A tryptophan sat among phenylalanines and tyrosines at the binding site of this target, a NIPSNAP domain-containing protein from Aneurinibacillus. The binder was a helical miniprotein of 73 residues. All structures and outcomes here were computed, and none was tested by experiment.

Target sequence: MIFELRKYTAMPGKMPDLLKRFENHTLRLFKKHDMSIVGFWCAEIDDNSADEIFYLLTFKDRNHLETSWNQFFTDEEWIKVKKESEKNGPLVAGVKSTILRTPAFFREGHEERRRE

Starting binder: DQLLEDLLNGNLTRESFEKLMGIDEEEFRELVQEFNSQQDIETVRRTAEKFRELIREYHSDRYRSIADRFFGN

Folding the sequences together gives this model.
Amino acid sequence: MIFELRKYTAMPGKMPDLLKRFENHTLRLFKKHDMSIVGFWCAEIDDNSADEIFYLLTFKDRNHLETSWNQFFTDEEWIKVKKESEKNGPLVAGVKSTILRTPAFFREGHEERRRE
Amino acid sequence: DQLLEDLLNGNLTRESFEKLMGIDEEEFRELVQEFNSQQDIETVRRTAEKFRELIREYHSDRYRSIADRFFGN
Repeated sequence: MIFELRKYTAMPGKMPDLLKRFENHTLRLFKKHDMSIVGFWCAEIDDNSADEIFYLLTFKDRNHLETSWNQFFTDEEWIKVKKESEKNGPLVAGVKSTILRTPAFFREGHEERRRE
Repeated sequence: DQLLEDLLNGNLTRESFEKLMGIDEEEFRELVQEFNSQQDIETVRRTAEKFRELIREYHSDRYRSIADRFFGN
């Protein structure tokens, strides 16, 4: 099992539109394409991060991650939603993705644990 | 504007990715916007599959990040 942490920075003034796209379209499309969301957050720190969204996905393995994102990218409904929602410019200024694995010592029900 | 034509026709290579990584953010953003304005469903599918092939071949998270800018949320 692996995870993907995604950080989105909204274009100035576009955070409400970006959040609505997630709420009305993106999260449902993730479910359609076997993309399990673990959590979804807006940054709660100083004023400089007001336009940041974090969310965490989980996948069976790297192949599942790549297959699901390709299906999402090429979904006709998504293509239309992205084009329409960004007709007056992009909603997102930047995206960062970090792919994560749980280290062996932390995985439940797995191999030997070593006491140090 | 050769990069835009390559994107629209799916004529993407490792060199195309290297060029995309070499342009500044404003130019990159304009390219994404022009691609989005001219693309259709068939173009997106063709170009996204080529991105996938190159990402798999070179195991590059940077190439994946670029694909996100064109096709992602």

In the starting model, that tryptophan, target Trp78, met binder Phe71 and the terminal Asn73. The binder's fifth helix formed salt bridges with target Glu4 and Arg6, its fourth helix lay along target Asn70, Thr74, Glu76 and Ile79, and the preceding loop reached target Lys83. Each variant was made from the running best, initially this design.

## Variant 1: Asp61 to Ala

In a phrase, the prediction for binder Asp61 to Ala was far worse. The aspartate, in the fifth helix, had held no steady contact with the target, yet the variant could not be placed reliably. The contacts did not explain this loss.

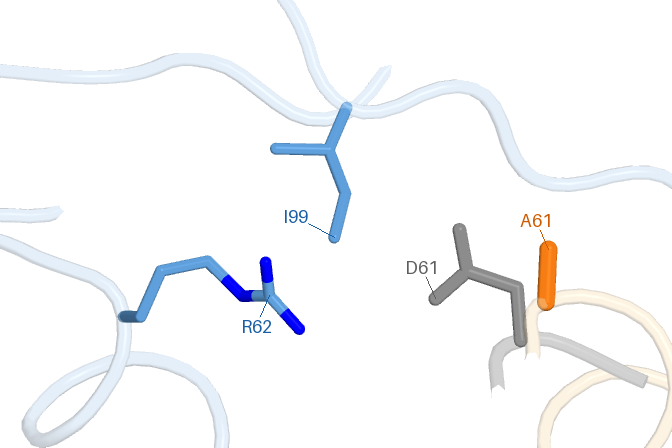
Binder Asp61 to Ala, with the old side chain gray, the new one orange, and target Arg62 and Ile99 blue. Only one of the repeated predictions is pictured each time, with dashes for its possible hydrogen bonds; only those that persist from model to model count as bonds in the text.

## Variant 2: Asn73 to Tyr

The Asn73 to Tyr variant was one to drop, predicted to bind far worse. The binder's terminal asparagine had rested against target Tyr8, Phe22, Thr26 and Trp78, hydrogen bonding to Arg21 and Thr26. With tyrosine, no dependable binding arrangement emerged. An aromatic ring might seem suited to an aromatic pocket, but this one was probably too large.

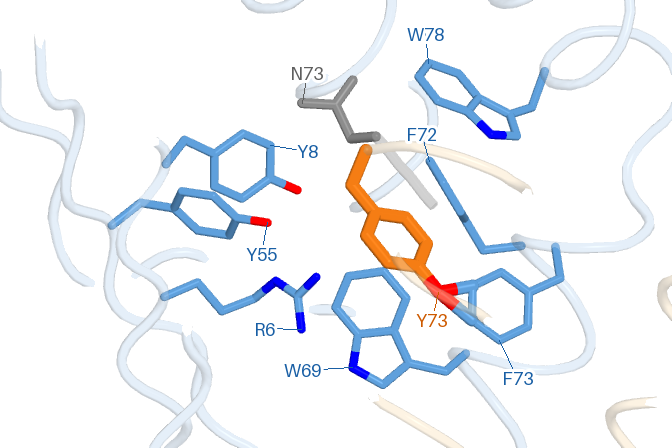
Binder Asn73 to Tyr, with target Tyr8, Trp69, Phe72 and Trp78.

## Variant 3: Asn73 to Pro

Of the running best and the Asn73 to Pro variant, the better predicted binder was the variant. Proline gave up the hydrogen bonds to target Arg21 and Thr26 and the packing against Tyr8. It stayed against Phe22, Thr26 and Trp78, and newly reached Phe30, Trp69 and Phe72. Its compact, nonpolar ring probably suited these aromatic walls better than an amide, which is costly to remove from water. The change was carried forward.

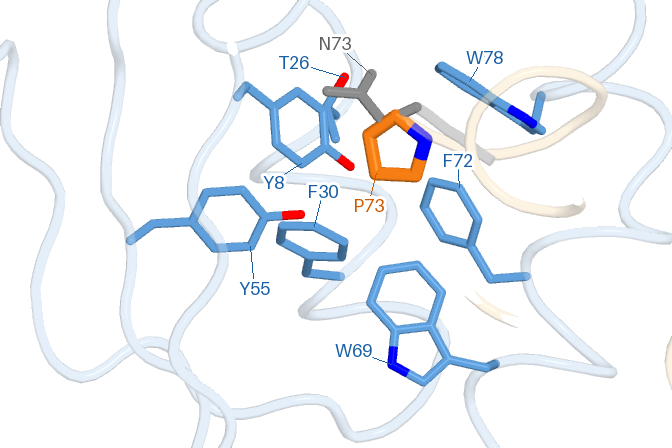
Binder Asn73 to Pro, with target Thr26, Phe30, Trp69, Phe72 and Trp78.

## Variant 4: Arg45 to Lys

With binder Arg45 changed to Lys, binding was expected to be better. The arginine, in the fourth helix, had touched target Thr74 and formed a salt bridge with Glu76. Lysine kept both interactions and also packed against Glu76, while binder Asn36 gained a hydrogen bond to the backbone of target Lys83. The slimmer side chain may have fitted more closely while supplying the same charge. Lys45 joined Pro73 in the running best.

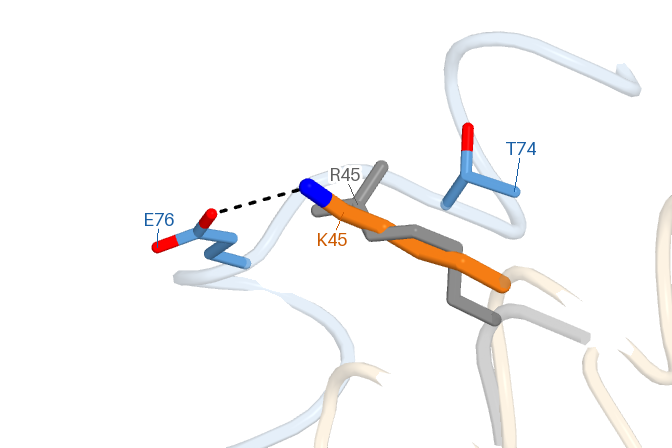
Binder Arg45 to Lys, with target Thr74 and Glu76.

## Variant 5: Ser65 to Thr and Phe71 to Glu

Predicted affinity after Ser65 to Thr and Phe71 to Glu fell sharply. In the binder's fifth helix, Ser65 had only grazed target Val95, whereas Phe71 had leaned on target Phe73 and made a backbone hydrogen bond to Trp78. The variant had no trustworthy placement. Putting a charge against an aromatic surface was the likelier cause, although neither change was tested alone.

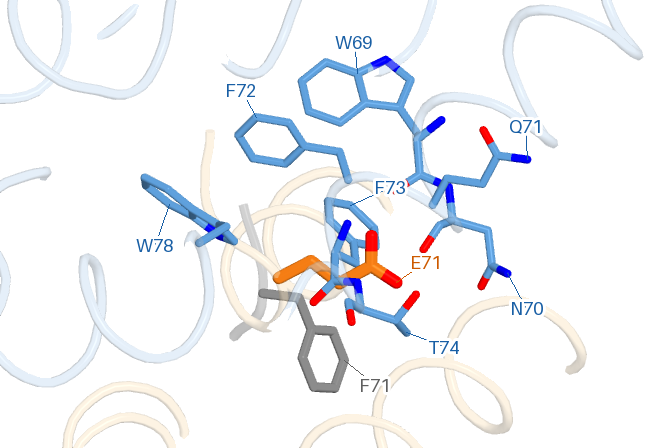
Binder Phe71 to Glu, laid onto the earlier design's pose, with target Trp69, Phe73 and Trp78.

## Variant 6: Ile41 to Val and Pro73 to Arg

The binder with Ile41 to Val and Pro73 to Arg was expected to bind far less avidly than the running best. Binder Ile41 had covered target Glu76, Ile79 and Lys80, and Pro73 had occupied the aromatic pocket. After both changes, the binder's position was uncertain. A long, charged arginine plausibly suited that pocket poorly, but this pair alone could not assign the blame.

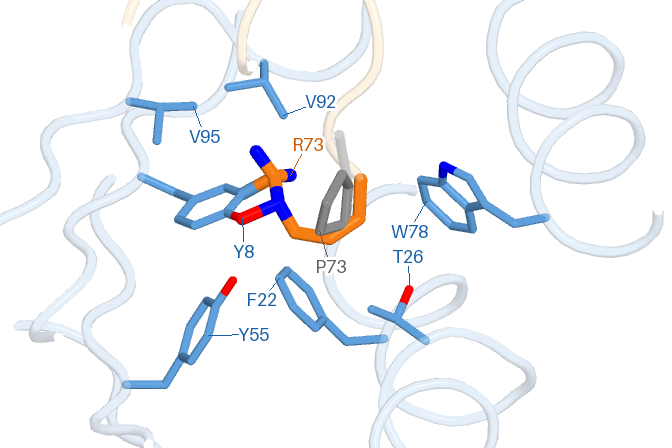
Binder Pro73 to Arg, with target Tyr8, Phe22, Thr26 and Trp78.

## Variant 7: Gln39 to Ala

In a word, the prediction for Gln39 to Ala was neutral. This binder loop residue hydrogen bonded to target Lys83 through its backbone, and alanine did the same. The glutamine side chain therefore seemed to contribute little. The running best was unchanged.

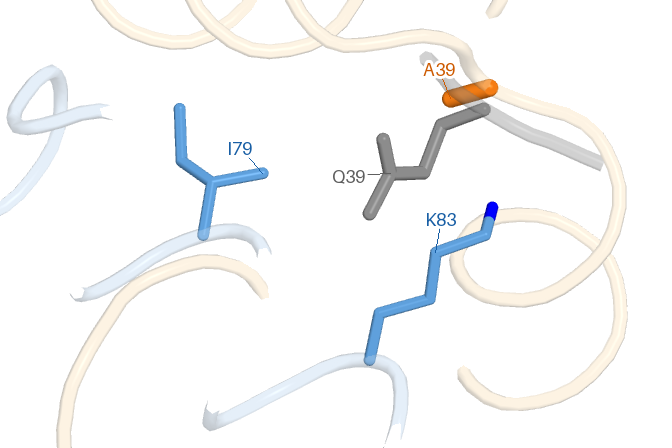
Binder Gln39 to Ala, with target Ile79 and Lys83.

## Variant 8: Ala67 to Leu

The Ala67 to Leu variant was discarded, with weaker modelled binding. In the binder's fifth helix, alanine had scarcely reached target Phe73, and leucine packed against it. Binder Asp68 also gained contact with target Val95, but binder Arg64 lost its hydrogen bond to target Ser97. The added bulk may have shifted the helix, at a cost greater than the new packing repaid.

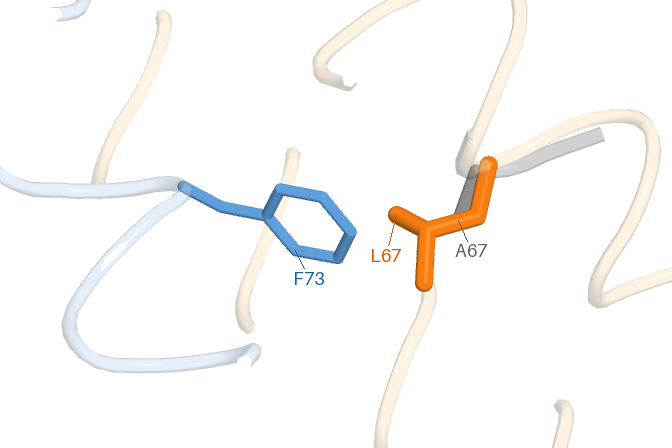
Binder Ala67 to Leu, with target Phe73.

## Variant 9: Arg69 to Glu

Between the running best and the Arg69 to Glu variant, the prediction favored the running best. Binder Arg69, in the fifth helix, had hydrogen bonded to the backbone of target Ala93. Glutamate, which cannot donate to a backbone carbonyl, merely brushed target Lys82 and Val95. Binder Arg29 also lost target Met11 and Pro90, and binder Gln33 lost target Gly89, suggesting that this whole edge had loosened.

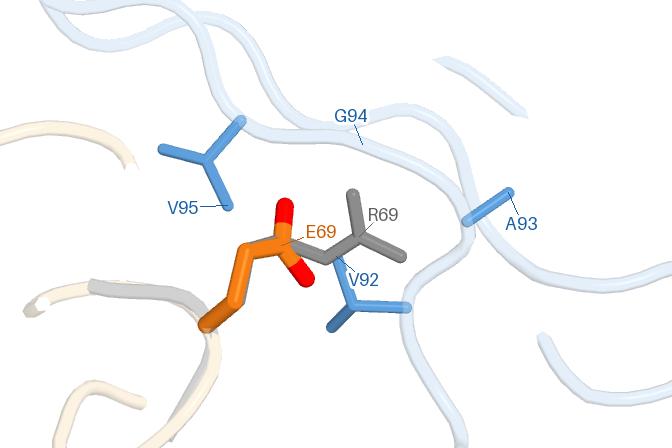
Binder Arg69 to Glu, with target Val92, Ala93, Gly94 and Val95.

## Variant 10: Ile41 to Val

With Ile41 to Val made alone, binding was expected to be comparable. In the binder's fourth helix, valine kept the packing against target Glu76 and Ile79 but no longer reached Lys80, a contact that seemed dispensable. The change was not kept, but it pointed to Pro73 to Arg as the main problem in variant 6.

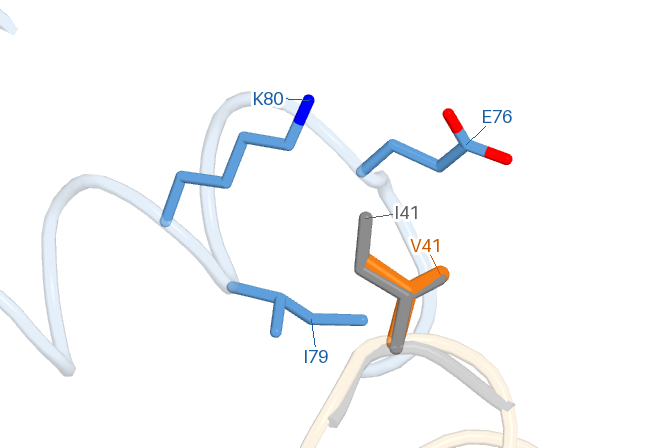
Binder Ile41 to Val, with target Glu76, Ile79 and Lys80.

## Variant 11: Arg29 to Tyr and Pro73 to Ile

Computed affinity following Arg29 to Tyr and Pro73 to Ile decreased greatly. Arg29, in the binder's third helix, had lain against target Met11 and Pro90, while binder Pro73 had sat in the aromatic pocket. No convincing complex was obtained. Isoleucine is nonpolar, but its branched shape may have fitted poorly where proline's ring had been. The tyrosine could also have been responsible.

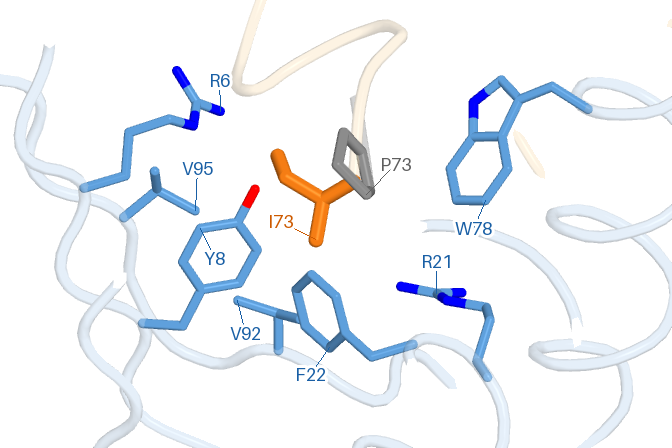
Binder Pro73 to Ile, with target Tyr8, Arg21, Phe22 and Trp78.

## Variant 12: Ser37 to Asp and Gly72 to His

With Ser37 to Asp and Gly72 to His, the binder was predicted to hold the target far less avidly. Binder Ser37, in the third helix, had made a backbone hydrogen bond to target Lys83, and aspartate made no lasting contact. In the binder's tail, histidine exchanged glycine's backbone hydrogen bond to target Lys82 for packing against Lys82, Val92 and Val95.

Binder Arg56 gained a hydrogen bond to target Thr67, but binder Arg29 and Gln33 lost their packing, and binder Asp68 approached the like charge of target Glu4. The interface appeared to have shifted, through either change or both.

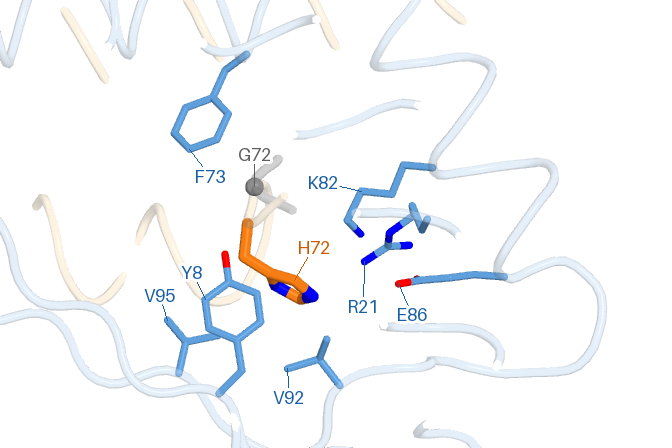
Binder Gly72 to His, with target Lys82, Val92 and Val95.

## Variant 13: Gln39 to Phe

The one-word prediction for Gln39 to Phe was worse. Phenylalanine kept the binder loop's backbone hydrogen bond to target Lys83 and added packing against Ile79 and Lys83. However, binder Asn36 lost its hydrogen bond to that lysine's backbone, and binder Gln33 left target Gly89. Accommodating the ring may have displaced the neighboring third helix.

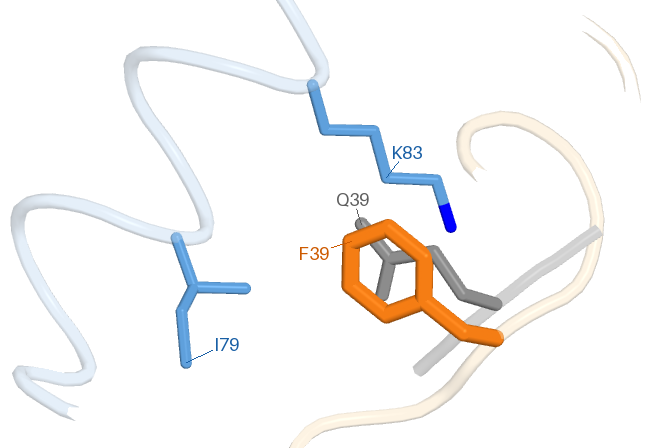
Binder Gln39 to Phe, with target Ile79 and Lys83.

## Variant 14: Gln39 to Asp and Arg64 to Lys

The variant with Gln39 to Asp and Arg64 to Lys was set aside, predicted to bind worse. Binder Asp39 formed a salt bridge with target Lys83 in place of the backbone hydrogen bond, and binder Asn36 lost its hold on that lysine. In the fifth helix, binder Lys64 kept the salt bridge to target Glu4 and stayed near the like charge of Arg6, but lost the hydrogen bond to Ser97. Binder Arg69 gained a backbone hydrogen bond to target Lys82. The losses apparently outweighed the gains, though neither change was isolated.

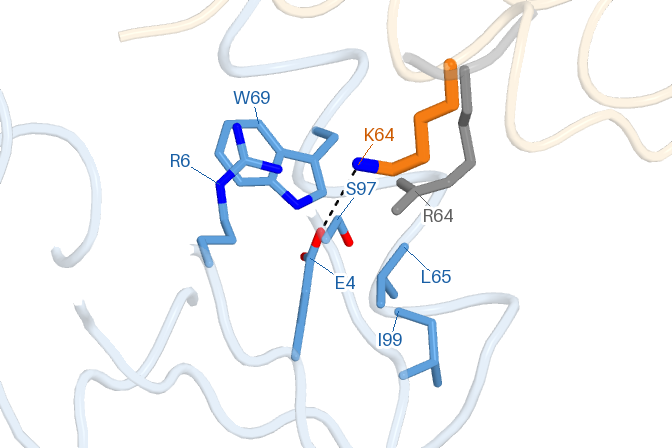
Binder Arg64 to Lys, with target Glu4, Arg6 and Ser97.

## Variant 15: Gly72 to Ala

Of the running best and the Gly72 to Ala variant, the stronger modelled binder was the running best. Alanine retained the tail's backbone hydrogen bond to target Lys82 and added contact with target Phe73. Yet binder Arg29 lost target Pro90, and binder Asn36 lost its hydrogen bond to target Lys83. Glycine's small size and backbone freedom may have let the tail settle without disturbing other contacts.

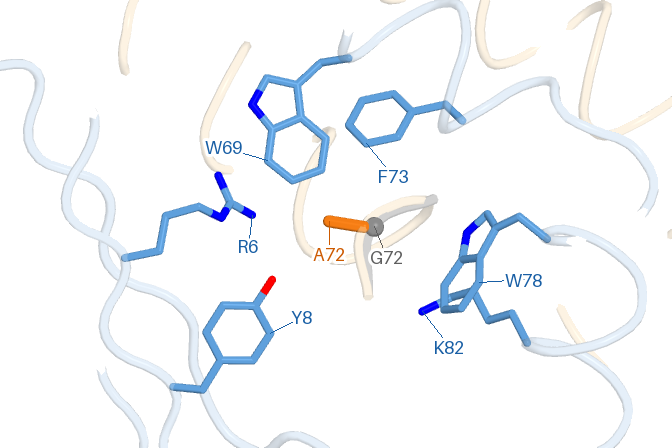
Binder Gly72 to Ala, with target Phe73, Trp78 and Lys82.

## Variant 16: Glu49 to Asp

Once Glu49 was changed to Asp, predicted binding was about the same. In the binder's fourth helix, glutamate had only skimmed target Asn70, and the shorter aspartate hydrogen bonded to it. Meanwhile, binder Arg69 lost its bond to the backbone of target Ala93. The effects may have cancelled, and the change was not carried forward.

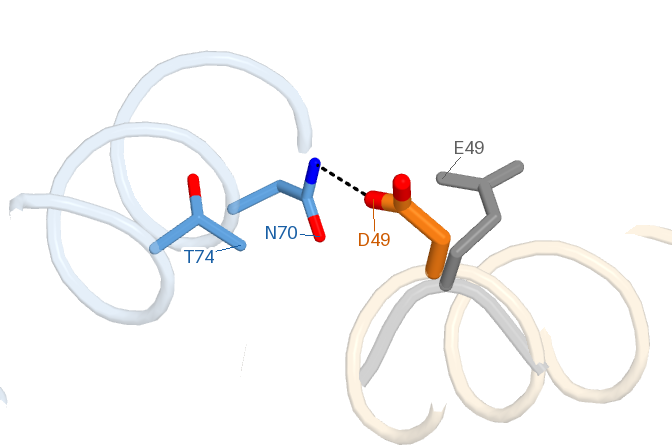
Binder Glu49 to Asp, with target Asn70 and Thr74.

## Variant 17: Gln39 to Ser and Arg52 to Ile

Predicted affinity following Gln39 to Ser and Arg52 to Ile increased. Binder Ser39 kept the backbone hydrogen bond to target Lys83 and added another through its small hydroxyl side chain. In the fourth helix, binder Ile52 rested on target Asn70, as arginine had.

Binder Lys45 gained contact with target Ile79, and binder Phe70 gained a backbone hydrogen bond to target Lys82. Binder Gln33 and Asn36 lost contacts with target Gly89 and Lys83, respectively, so such losses alone could not explain the earlier setbacks. Both changes were carried forward, and neither could be credited separately.

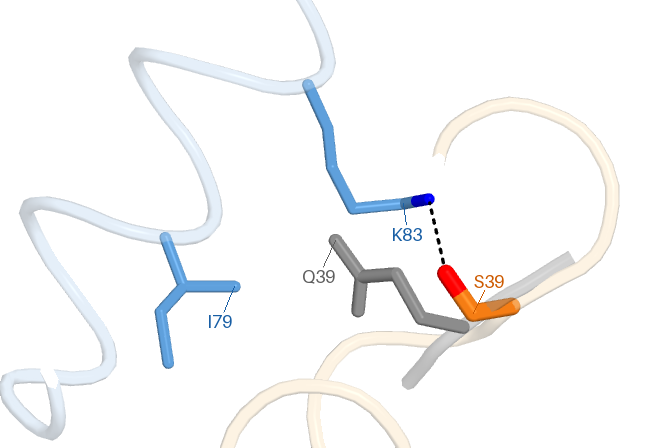
Binder Gln39 to Ser, with target Ile79 and Lys83.

## Variant 18: Gln33 to Asn and Pro73 to Trp

The binder with Gln33 to Asn and Pro73 to Trp was expected to bind much less avidly than the running best. In the third helix, binder Gln33 had lightly touched target Gly89 and Pro90, and asparagine grazed only Pro90. Tryptophan abandoned proline's aromatic pocket and backbone hydrogen bond to target Tyr8, lying instead on target Val92, Gly94 and Val95. Binder Gly72 also lost its bond to target Lys82. The large ring probably did not fit the pocket, although it was not tested alone.

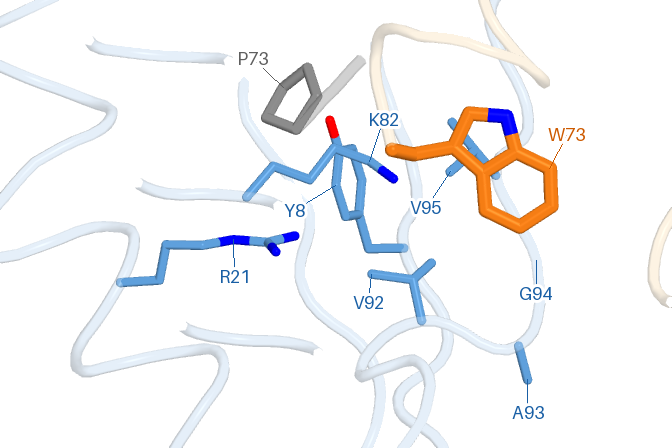
Binder Pro73 to Trp, with target Tyr8, Val92, Gly94 and Val95.

## What the predictions favored

The overall best was variant 17, predicted to bind far better than the start. It carried Gln39 to Ser, Arg45 to Lys, Arg52 to Ile and Asn73 to Pro.

Final binder: DQLLEDLLNGNLTRESFEKLMGIDEEEFRELVQEFNSQSDIETVKRTAEKFIELIREYHSDRYRSIADRFFGP

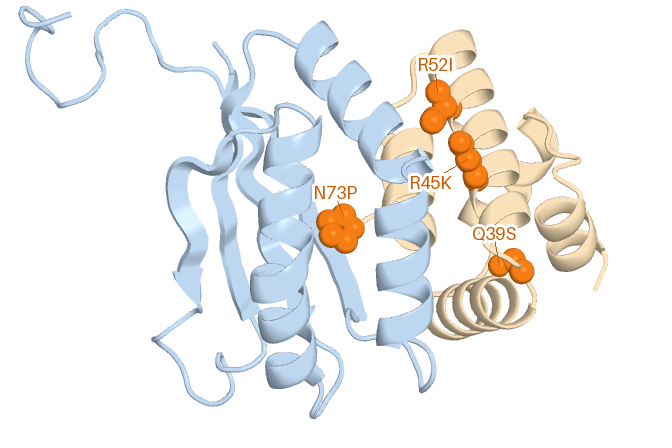
The whole final complex, with the target pale blue, the binder pale orange, and side chains that differ from the start as orange spheres.

In the binder's tail, the predictions favored a compact proline at position 73, in the pocket formed by target Thr26, Phe30, Trp69, Phe72 and Trp78. They preferred glycine at binder position 72 and, less certainly, an aromatic ring at 71 against target Phe73.

Along the fourth helix, they favored lysine at binder position 45 beside target Glu76, and accepted either isoleucine or valine at 41 against target Ile79. Binder Ser39, bonded to target Lys83, and Ile52, against target Asn70, were favored as a pair. In the fifth helix, the best design retained Arg69 and the acidic Asp61 and Asp68, which in the final model formed salt bridges with target Arg62 and Arg6, respectively.

The predictions disfavored removing binder Asp61, reversing the charge at 69, and placing phenylalanine at 39 or leucine at 67, even though those last changes added local packing. Most consistently, they disfavored variants with a bulky side chain at the binder's terminal position.